Side-chain chemistry of a minibinder against a PilT domain-containing protein

A helical surface that mixes aliphatic side chains with carboxylates and amides poses a double problem: a binder must cover the hydrocarbon while compensating the polar groups for any water it displaces. The site studied here, on a PilT domain-containing protein from Pseudanabaena sp. ABRG5-3, was of this kind. A 73-residue minibinder faced it with its first and third helices. All structures and outcomes below were predicted computationally and remain unverified by experiment.

Target sequence: MNRHFVLDNNILVSALLVKNSAPFWVIKKVEEMGVILYSEATLLELNQVLNRKKFIKYFTVEEKQEFIVKLIESAEFN

Starting binder, the first working design: MSRKEVRKLFLELLDIYDDFMSNGGSKEEREEIIKYFSRAMKKLKKFEIQNGSSFVFRIFKFLAFFFRELRKQ

The predicted pose of the binder on its target:
């Protein structure tokens, strides 16, 4: 764990919505280089955004849940 | 309790939370969900104290935020 990155929730949402997009590859690169900094409040906000009607048609519940758990496993929380 | 069991418990609780917050529910349903969350958080806290797992601690902290949101309803 060499570097800490702060990523906007909009980037994280875009990465989930569109595989192989620029945001998707940014997340992959950040995970290779270091760790994403997160707080419980910002993760709660991310979960709320991902549950909005305009976004839920782009991923399964399983994909969303796996994304959230991966963030908790890999991210550093303050 | 194993790390895989912690993941499964968290995912179950997240699903329950998301459904309640999206669709609403009765006061009785909210109270039952709160009881379930409380028992799960106690189990996770006990496991975390015994094992010192950072993953379990992070799960507990995240669930504590959901618990606070549930109580506001």
């Amino acid at each position: 764990m060499n570097r800490h990155f702060v990523l906007d929730n909009n980037i994280l949402v875009s990465a989930l919505l569109v595989k192989n997009s620029a945001p998707f590859w940014v997340i992959k690169k950040v995970e290779e280089m270091g760790v994403i900094l997160y707080s419980e409040a910002t993760l709660l906000e991310l979960n709320q955004v991902l549950n909005r009607k305009k976004f839920i048609k782009y991923f399964t519940v399983e994909e969303k849940q796996e994304f959230i758990v991966k963030l908790i496993e890999s991210a550093e929380f303050n | 309790m194993s790390r895989k069991e912690v993941r499964k418990l968290f995912l179950e609780l997240l699903d329950i939370y998301d459904d309640f917050m999206s669709n609403g529910g009765s006061k009785e349903e909210r109270e039952e969900i709160i009881k379930y969350f409380s028992r799960a958080m106690k189990k996770l806290k006990k496991f975390e104290i015994q094992n010192g797992s950072s993953f379990v601690f992070r799960i507990f902290k995240f669930l504590a935020f959901f618990f606070r949101e549930l109580r506001k309803q």

1. Introducing D18V into the binder decreased its predicted affinity. Asp18, in helix 1, had formed hydrogen bonds with target Asn47 and Asn51 and a salt bridge with Lys64. A valine side chain can make neither kind of bond, which plausibly explained the loss, although the variant could not be placed reliably on the target.

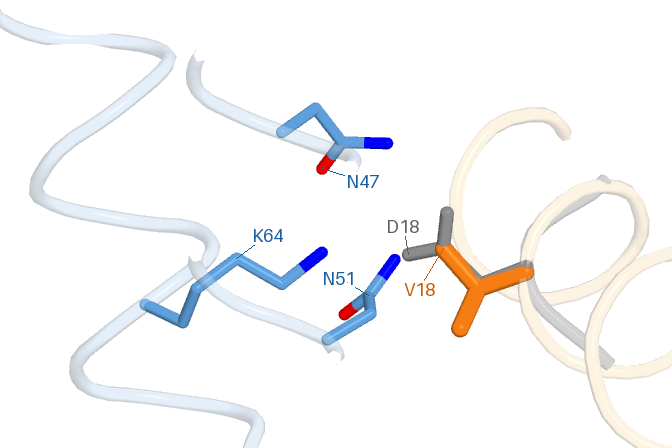
D18V overlaid on the earlier pose, with the old side chain gray, the new one orange, and target Asn47, Asn51 and Lys64 blue. The close-ups each come from a single predicted structure, whose polar contacts are dashed; the text goes by what most predictions agree on, which may be fewer bonds.

2. All told, the R58Y variant was expected to bind more weakly. From helix 3, Arg58 had donated hydrogen bonds to the backbone of target Ile72 and Glu73 and rested against Phe77. Rigid tyrosine probably could not substitute for a flexible chain bearing several donors, but its own contacts remained uncertain.

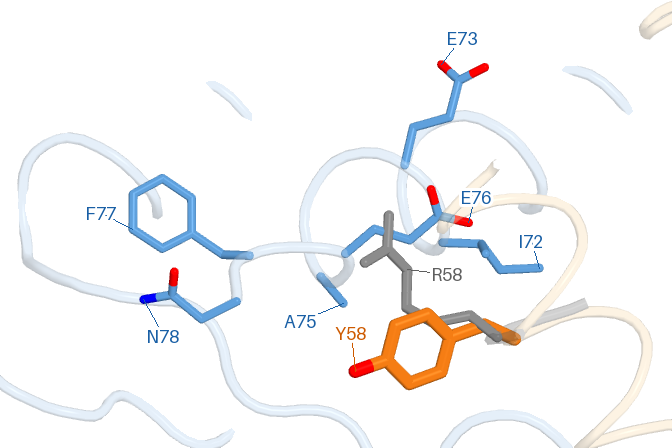
R58Y beside target Ile72, Glu73 and Phe77.

3. According to the prediction, M1N/F62M bound far better than the working design, and it was carried forward. In helix 3, Met62 kept the contacts of phenylalanine with target Leu43 and Ile72 and added Glu40 and Leu44. Binder Arg3 gained a salt bridge to target Glu73, while binder Tyr17 and Phe55 lost some packing. Loop position 1 made no lasting contact in either form, so a better fit by flexible methionine was the likelier cause, though it was not tested alone.

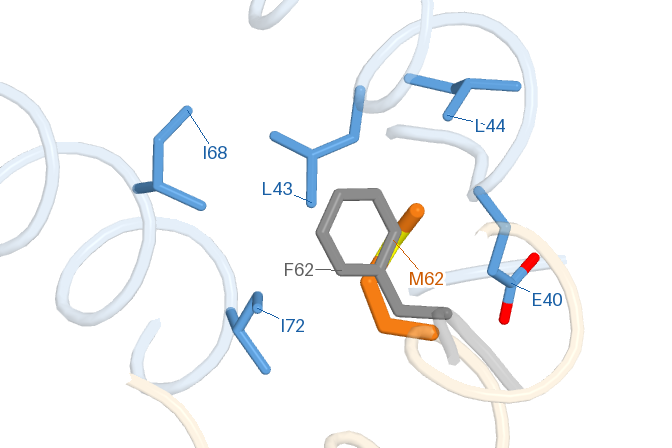
F62M among target Glu40, Leu43, Leu44 and Ile72.

4. D18W/F65H/E69A was computed to be, in all likelihood, a much worse binder. It removed the polar network of Asp18, the phenyl ring lying on target Glu40 and Ala41, and the glutamate that reached target Leu44. No dependable pose emerged, and the damage could not be apportioned among the mutations.

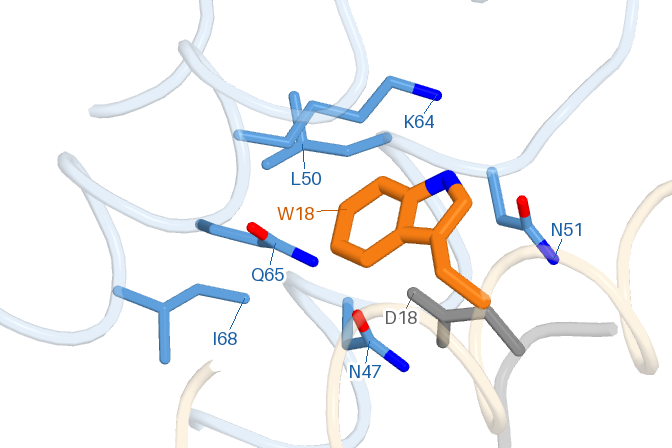
D18W near target Asn47, Asn51, Lys64 and Gln65.

5. The predicted result for F10L/Y17P was a large loss of binding. Phe10 had covered target Ile68, Val69 and Ile72, whereas Tyr17 only grazed Leu44 and Asn47. Leucine offers less surface, and proline may have distorted helix 1, but the binding geometry was too uncertain to confirm either explanation.

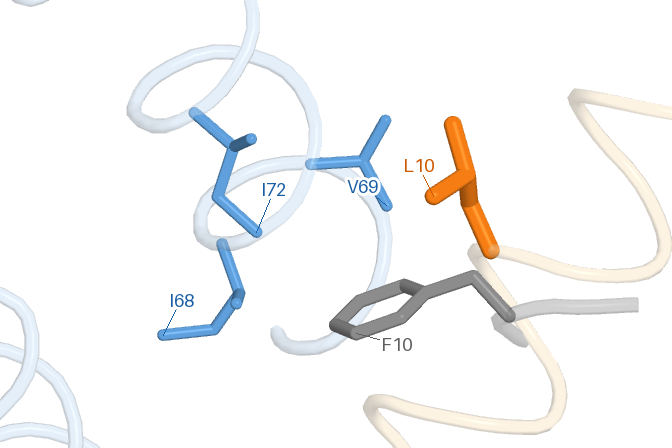
F10L overlaid on the earlier pose, with target Ile68, Val69 and Ile72.

6. Engineered into the working design, M62L/F65Y loosened the modelled binding. Leu62 lacked methionine's contact with target Leu44, and binder Leu14 lost target Ile68. However, binder Tyr65 and Tyr17 both picked up Leu44, so the contacts did not clearly explain the decline.

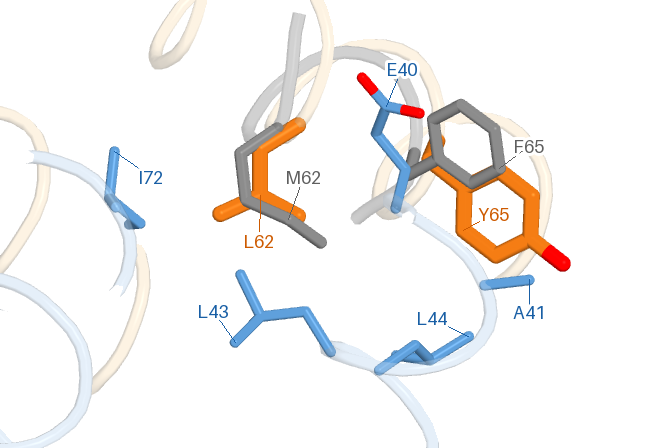
M62L/F65Y against target Glu40, Ala41, Leu43, Leu44 and Ile72.

7. Introducing E32K/F65V increased the computed affinity, and both mutations were kept. Val65, in helix 3, retained target Glu40 and exchanged Ala41 for Leu44, while binder Arg7 gained packing against target Glu73. Position 32, in helix 2, had no persistent contact before or after. Either aliphatic packing or a more positive charge facing an acidic site could have helped.

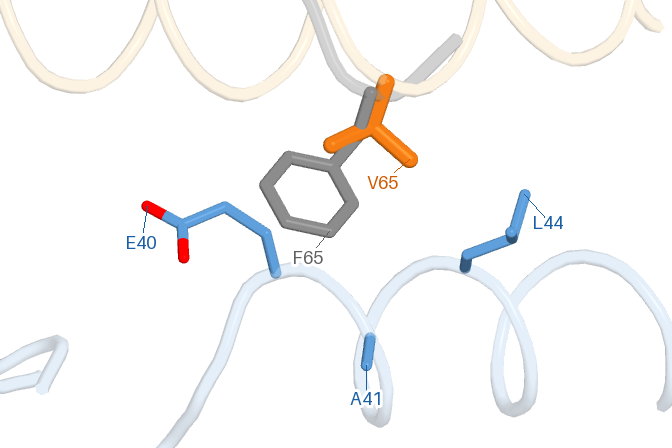
F65V with target Glu40, Ala41 and Leu44.

8. On balance, L11F was predicted to bind about as well as the working design, and it was not retained. In helix 1, Phe11 kept target Gln65 and traded Val69 for Ile68 as the pose shifted. Binder Leu14 reached target Leu44 and Asn47, but binder Arg7 lost its salt bridge to Glu73, suggesting that gains and losses cancelled.

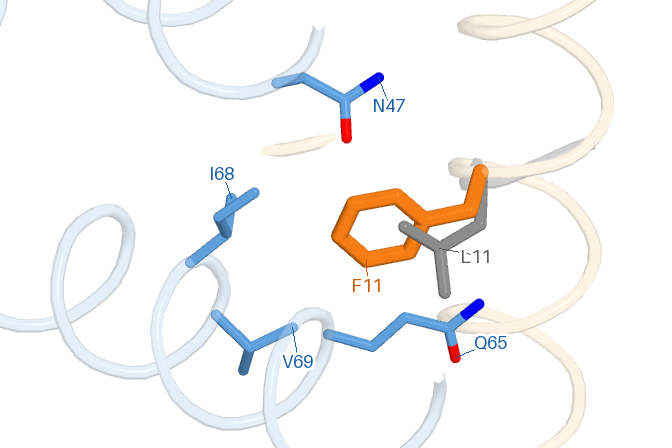
L11F near target Gln65, Ile68 and Val69, with the old binder overlaid on the new pose.

9. According to the prediction, L14Y/K61D bound worse than the working design. Tyr14, in helix 1, added a hydrogen bond to target Asn47. In helix 3, however, the salt bridge from Lys61 to target Glu40 gave way to two neighbouring carboxylates. Repulsion was a plausible cause, although binder Arg7, Phe10 and Asp18 also lost some packing.

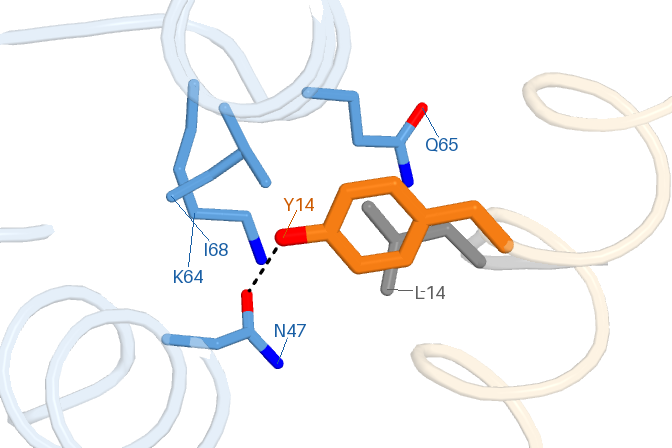
L14Y beside target Asn47, Lys64, Gln65 and Ile68.

10. R3M was modelled as a probably neutral change and was not adopted. Methionine gave up the salt bridge from Arg3 to target Glu73 and found no stable partner. That ion pair, at the start of helix 1, apparently contributed little, as is common for salt bridges exposed to water.

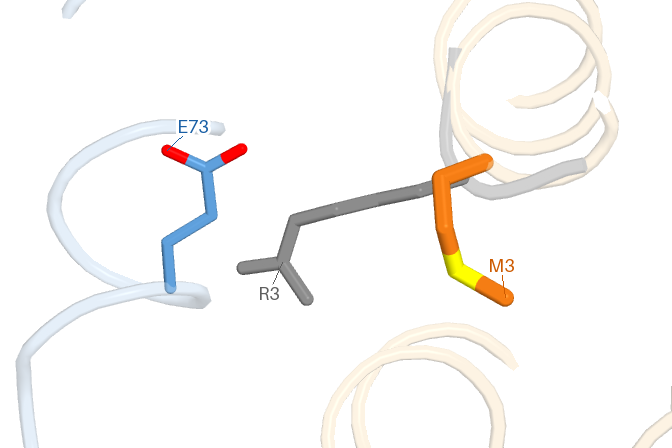
R3M and target Glu73.

11. For R7Q/D15V, the binding prediction was a loss. Gln7 still touched target Val69 but lacked arginine's salt bridges to Glu66 and Glu73. Position 15, also in helix 1, only brushed target Val61 and Gln65 in either form. The lost charge pairing may have mattered most, though binder Leu14 and Asp18 also gave up contacts.

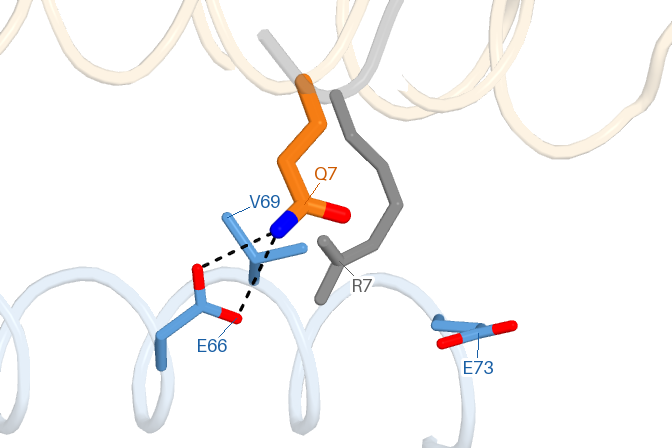
R7Q facing target Glu66, Val69 and Glu73.

12. Built into the working design, L11F/M62I/E69I tightened the predicted binding and was carried forward. In a shifted pose, Phe11 spanned target Gln65, Ile68 and Val69. Binder Ile62 kept target Glu40, Leu43 and Ile72 and exchanged Leu44 for Phe77. Binder Ile69 also left Leu44, which binder Leu14 now reached. Since L11F alone had been neutral, the gain presumably required at least one of the helix 3 mutations.

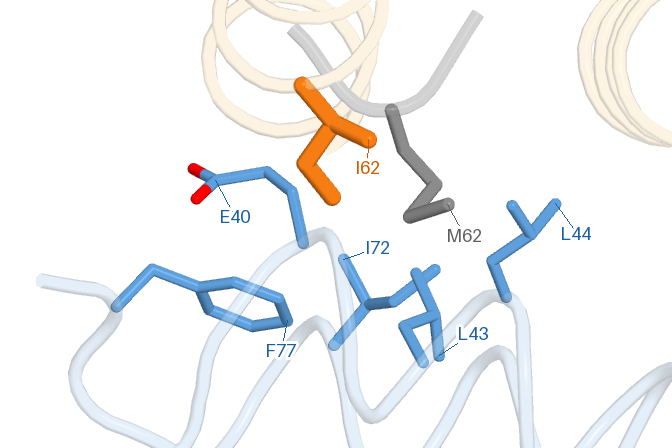
M62I among target Glu40, Leu43, Leu44, Ile72 and Phe77.

13. Introducing Y17H/D18V sharply decreased the expected affinity. His17 still lay against target Leu44. Binder Asp18 had by now been hydrogen bonded to target Gln48, and valine kept only the packing there while also losing Leu44. As in trial 1, removing a hydrogen-bond acceptor beside the target's amides appeared costly, although this trial alone could not separate the two mutations.

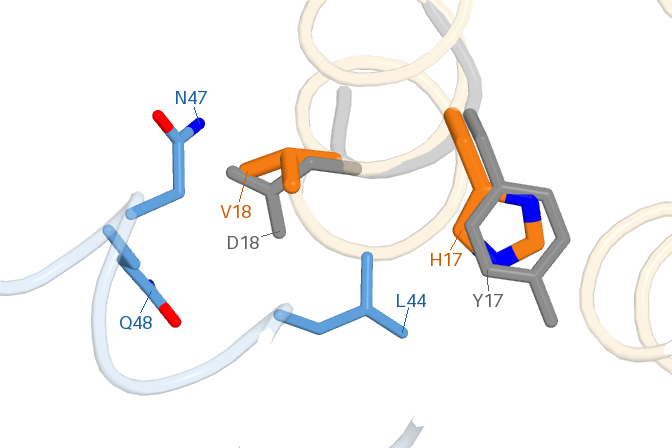
Y17H/D18V with target Leu44, Asn47 and Gln48.

14. All told, Y17H alone was predicted to bind more weakly. Contact with target Leu44 persisted, though the smaller, more polar ring may have covered it less well, and binder Arg58 lost its packing against target Glu73. The milder decline implied that D18V had added to the damage in trial 13.

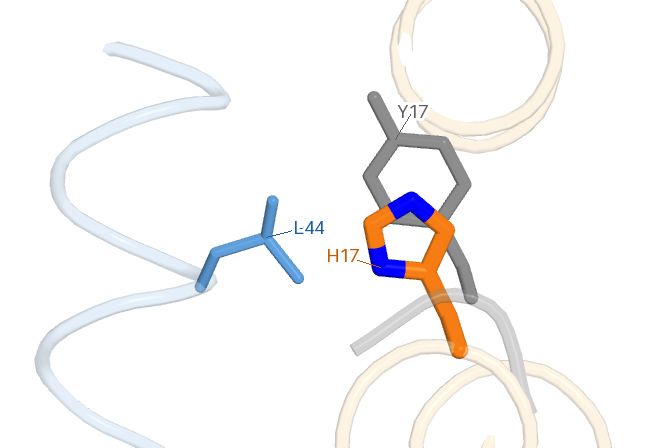
Y17H against target Leu44.

15. By the prediction, R3M/R58Y/V65I bound far worse than the working design. Binder Arg3 had paired with target Glu73, Arg58 had hydrogen bonded to the backbone of Ile72 and Ala75, and Val65 had touched Glu40. The variant had no trustworthy pose. The earlier single mutations pointed to R58Y more than R3M, but a cost from the larger Ile65 could not be excluded.

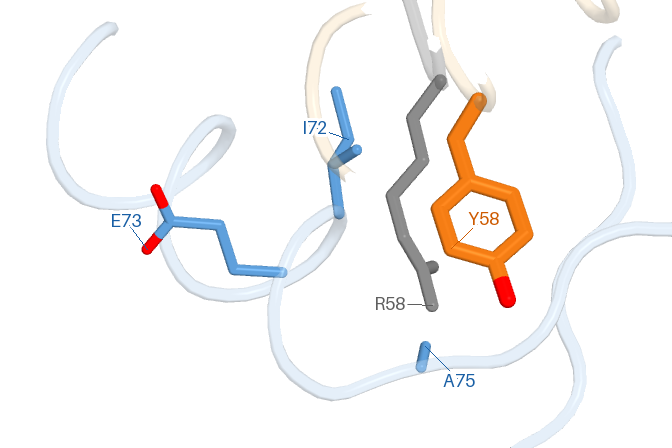
R58Y near target Ile72, Glu73 and Ala75.

16. F66A emerged from the computation as probably a better binder and became the working design. Ala66, in helix 3, kept target Leu44 but no longer touched Glu40, which formed a salt bridge with binder Arg58. Binder Asp18 regained its hydrogen bond to target Asn51, and Phe55 its contact with Ile72, while binder Arg3 and Arg7 lost contacts. Removing the bulky ring may have let the other side chains settle more favourably.

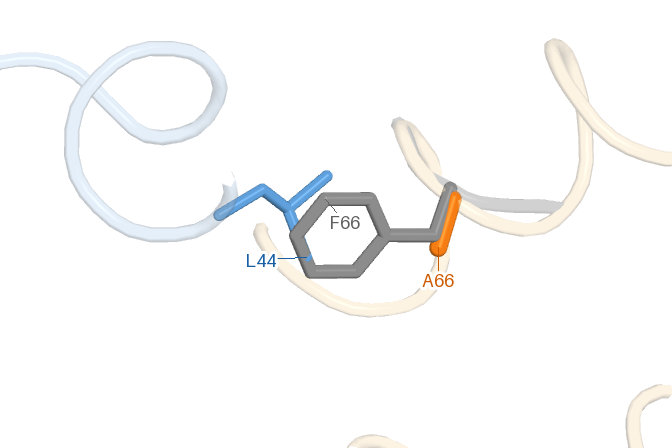
F66A beside target Leu44, with the old binder overlaid on the new pose.

17. The predicted outcome for F10L/Y17W/F55Y was a large loss of binding. Leu10 kept target Ile72 and added Val69, but Trp17 only skimmed Leu44 and Asn47. In helix 3, Tyr55 lay against target Glu73 instead of Val69 and Ile72, perhaps because its hydroxyl preferred polar surroundings. Poorer hydrophobic coverage was a reasonable inference, with no single mutation shown to be responsible.

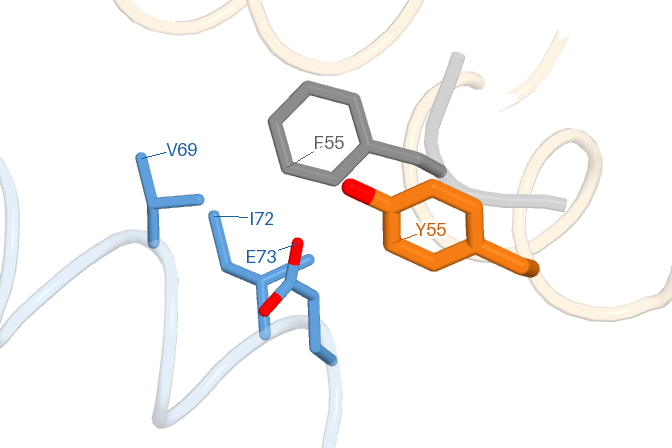
F55Y with target Val69, Ile72 and Glu73.

The best design came from trial 16 and carried M1N/L11F/E32K/F62I/F65V/F66A/E69I. It was predicted to bind far better than the starting binder, with a confidently modelled interface.

Final sequence: NSRKEVRKLFFELLDIYDDFMSNGGSKEEREKIIKYFSRAMKKLKKFEIQNGSSFVFRIFKILAVAFRILRKQ

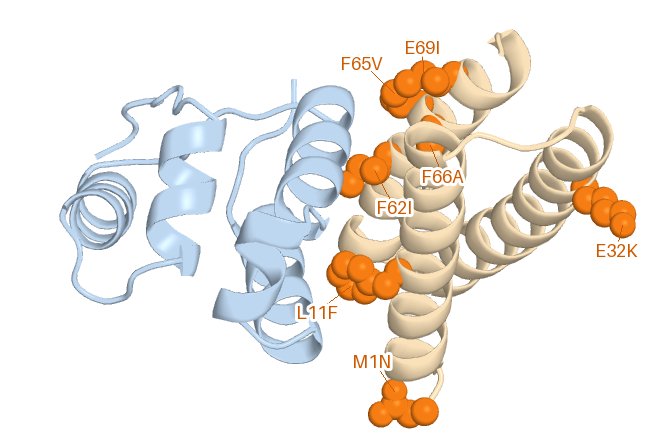
The final complex, with the target pale blue, the binder pale orange and the side chains that differ from the start as orange spheres.

The predictions favoured a binder that covered the target's aliphatic residues with side chains of well-matched size. Binder Phe10, Phe11 and Phe55 together covered target Ile68, Val69 and Ile72, while binder Tyr17 lay on Leu44. Further along helix 3, facing target Glu40 to Leu44, smaller nonpolar residues were preferred to phenylalanine: methionine or isoleucine at 62, valine at 65 and alanine at 66. Only the last of these was tested in isolation, and a variant with leucine at 62 fared worse.

Around this core, the predictions favoured binder Asp18 as an acceptor for the target's amides, Arg7 opposite target Glu66, and Arg58 and Lys61 near target Glu40. They argued against valine at binder position 18, tyrosine at 58 and histidine at 17. Less directly, the combined mutations also disfavoured proline within helix 1, loss of the positive charge at 7 and an acidic residue at 61.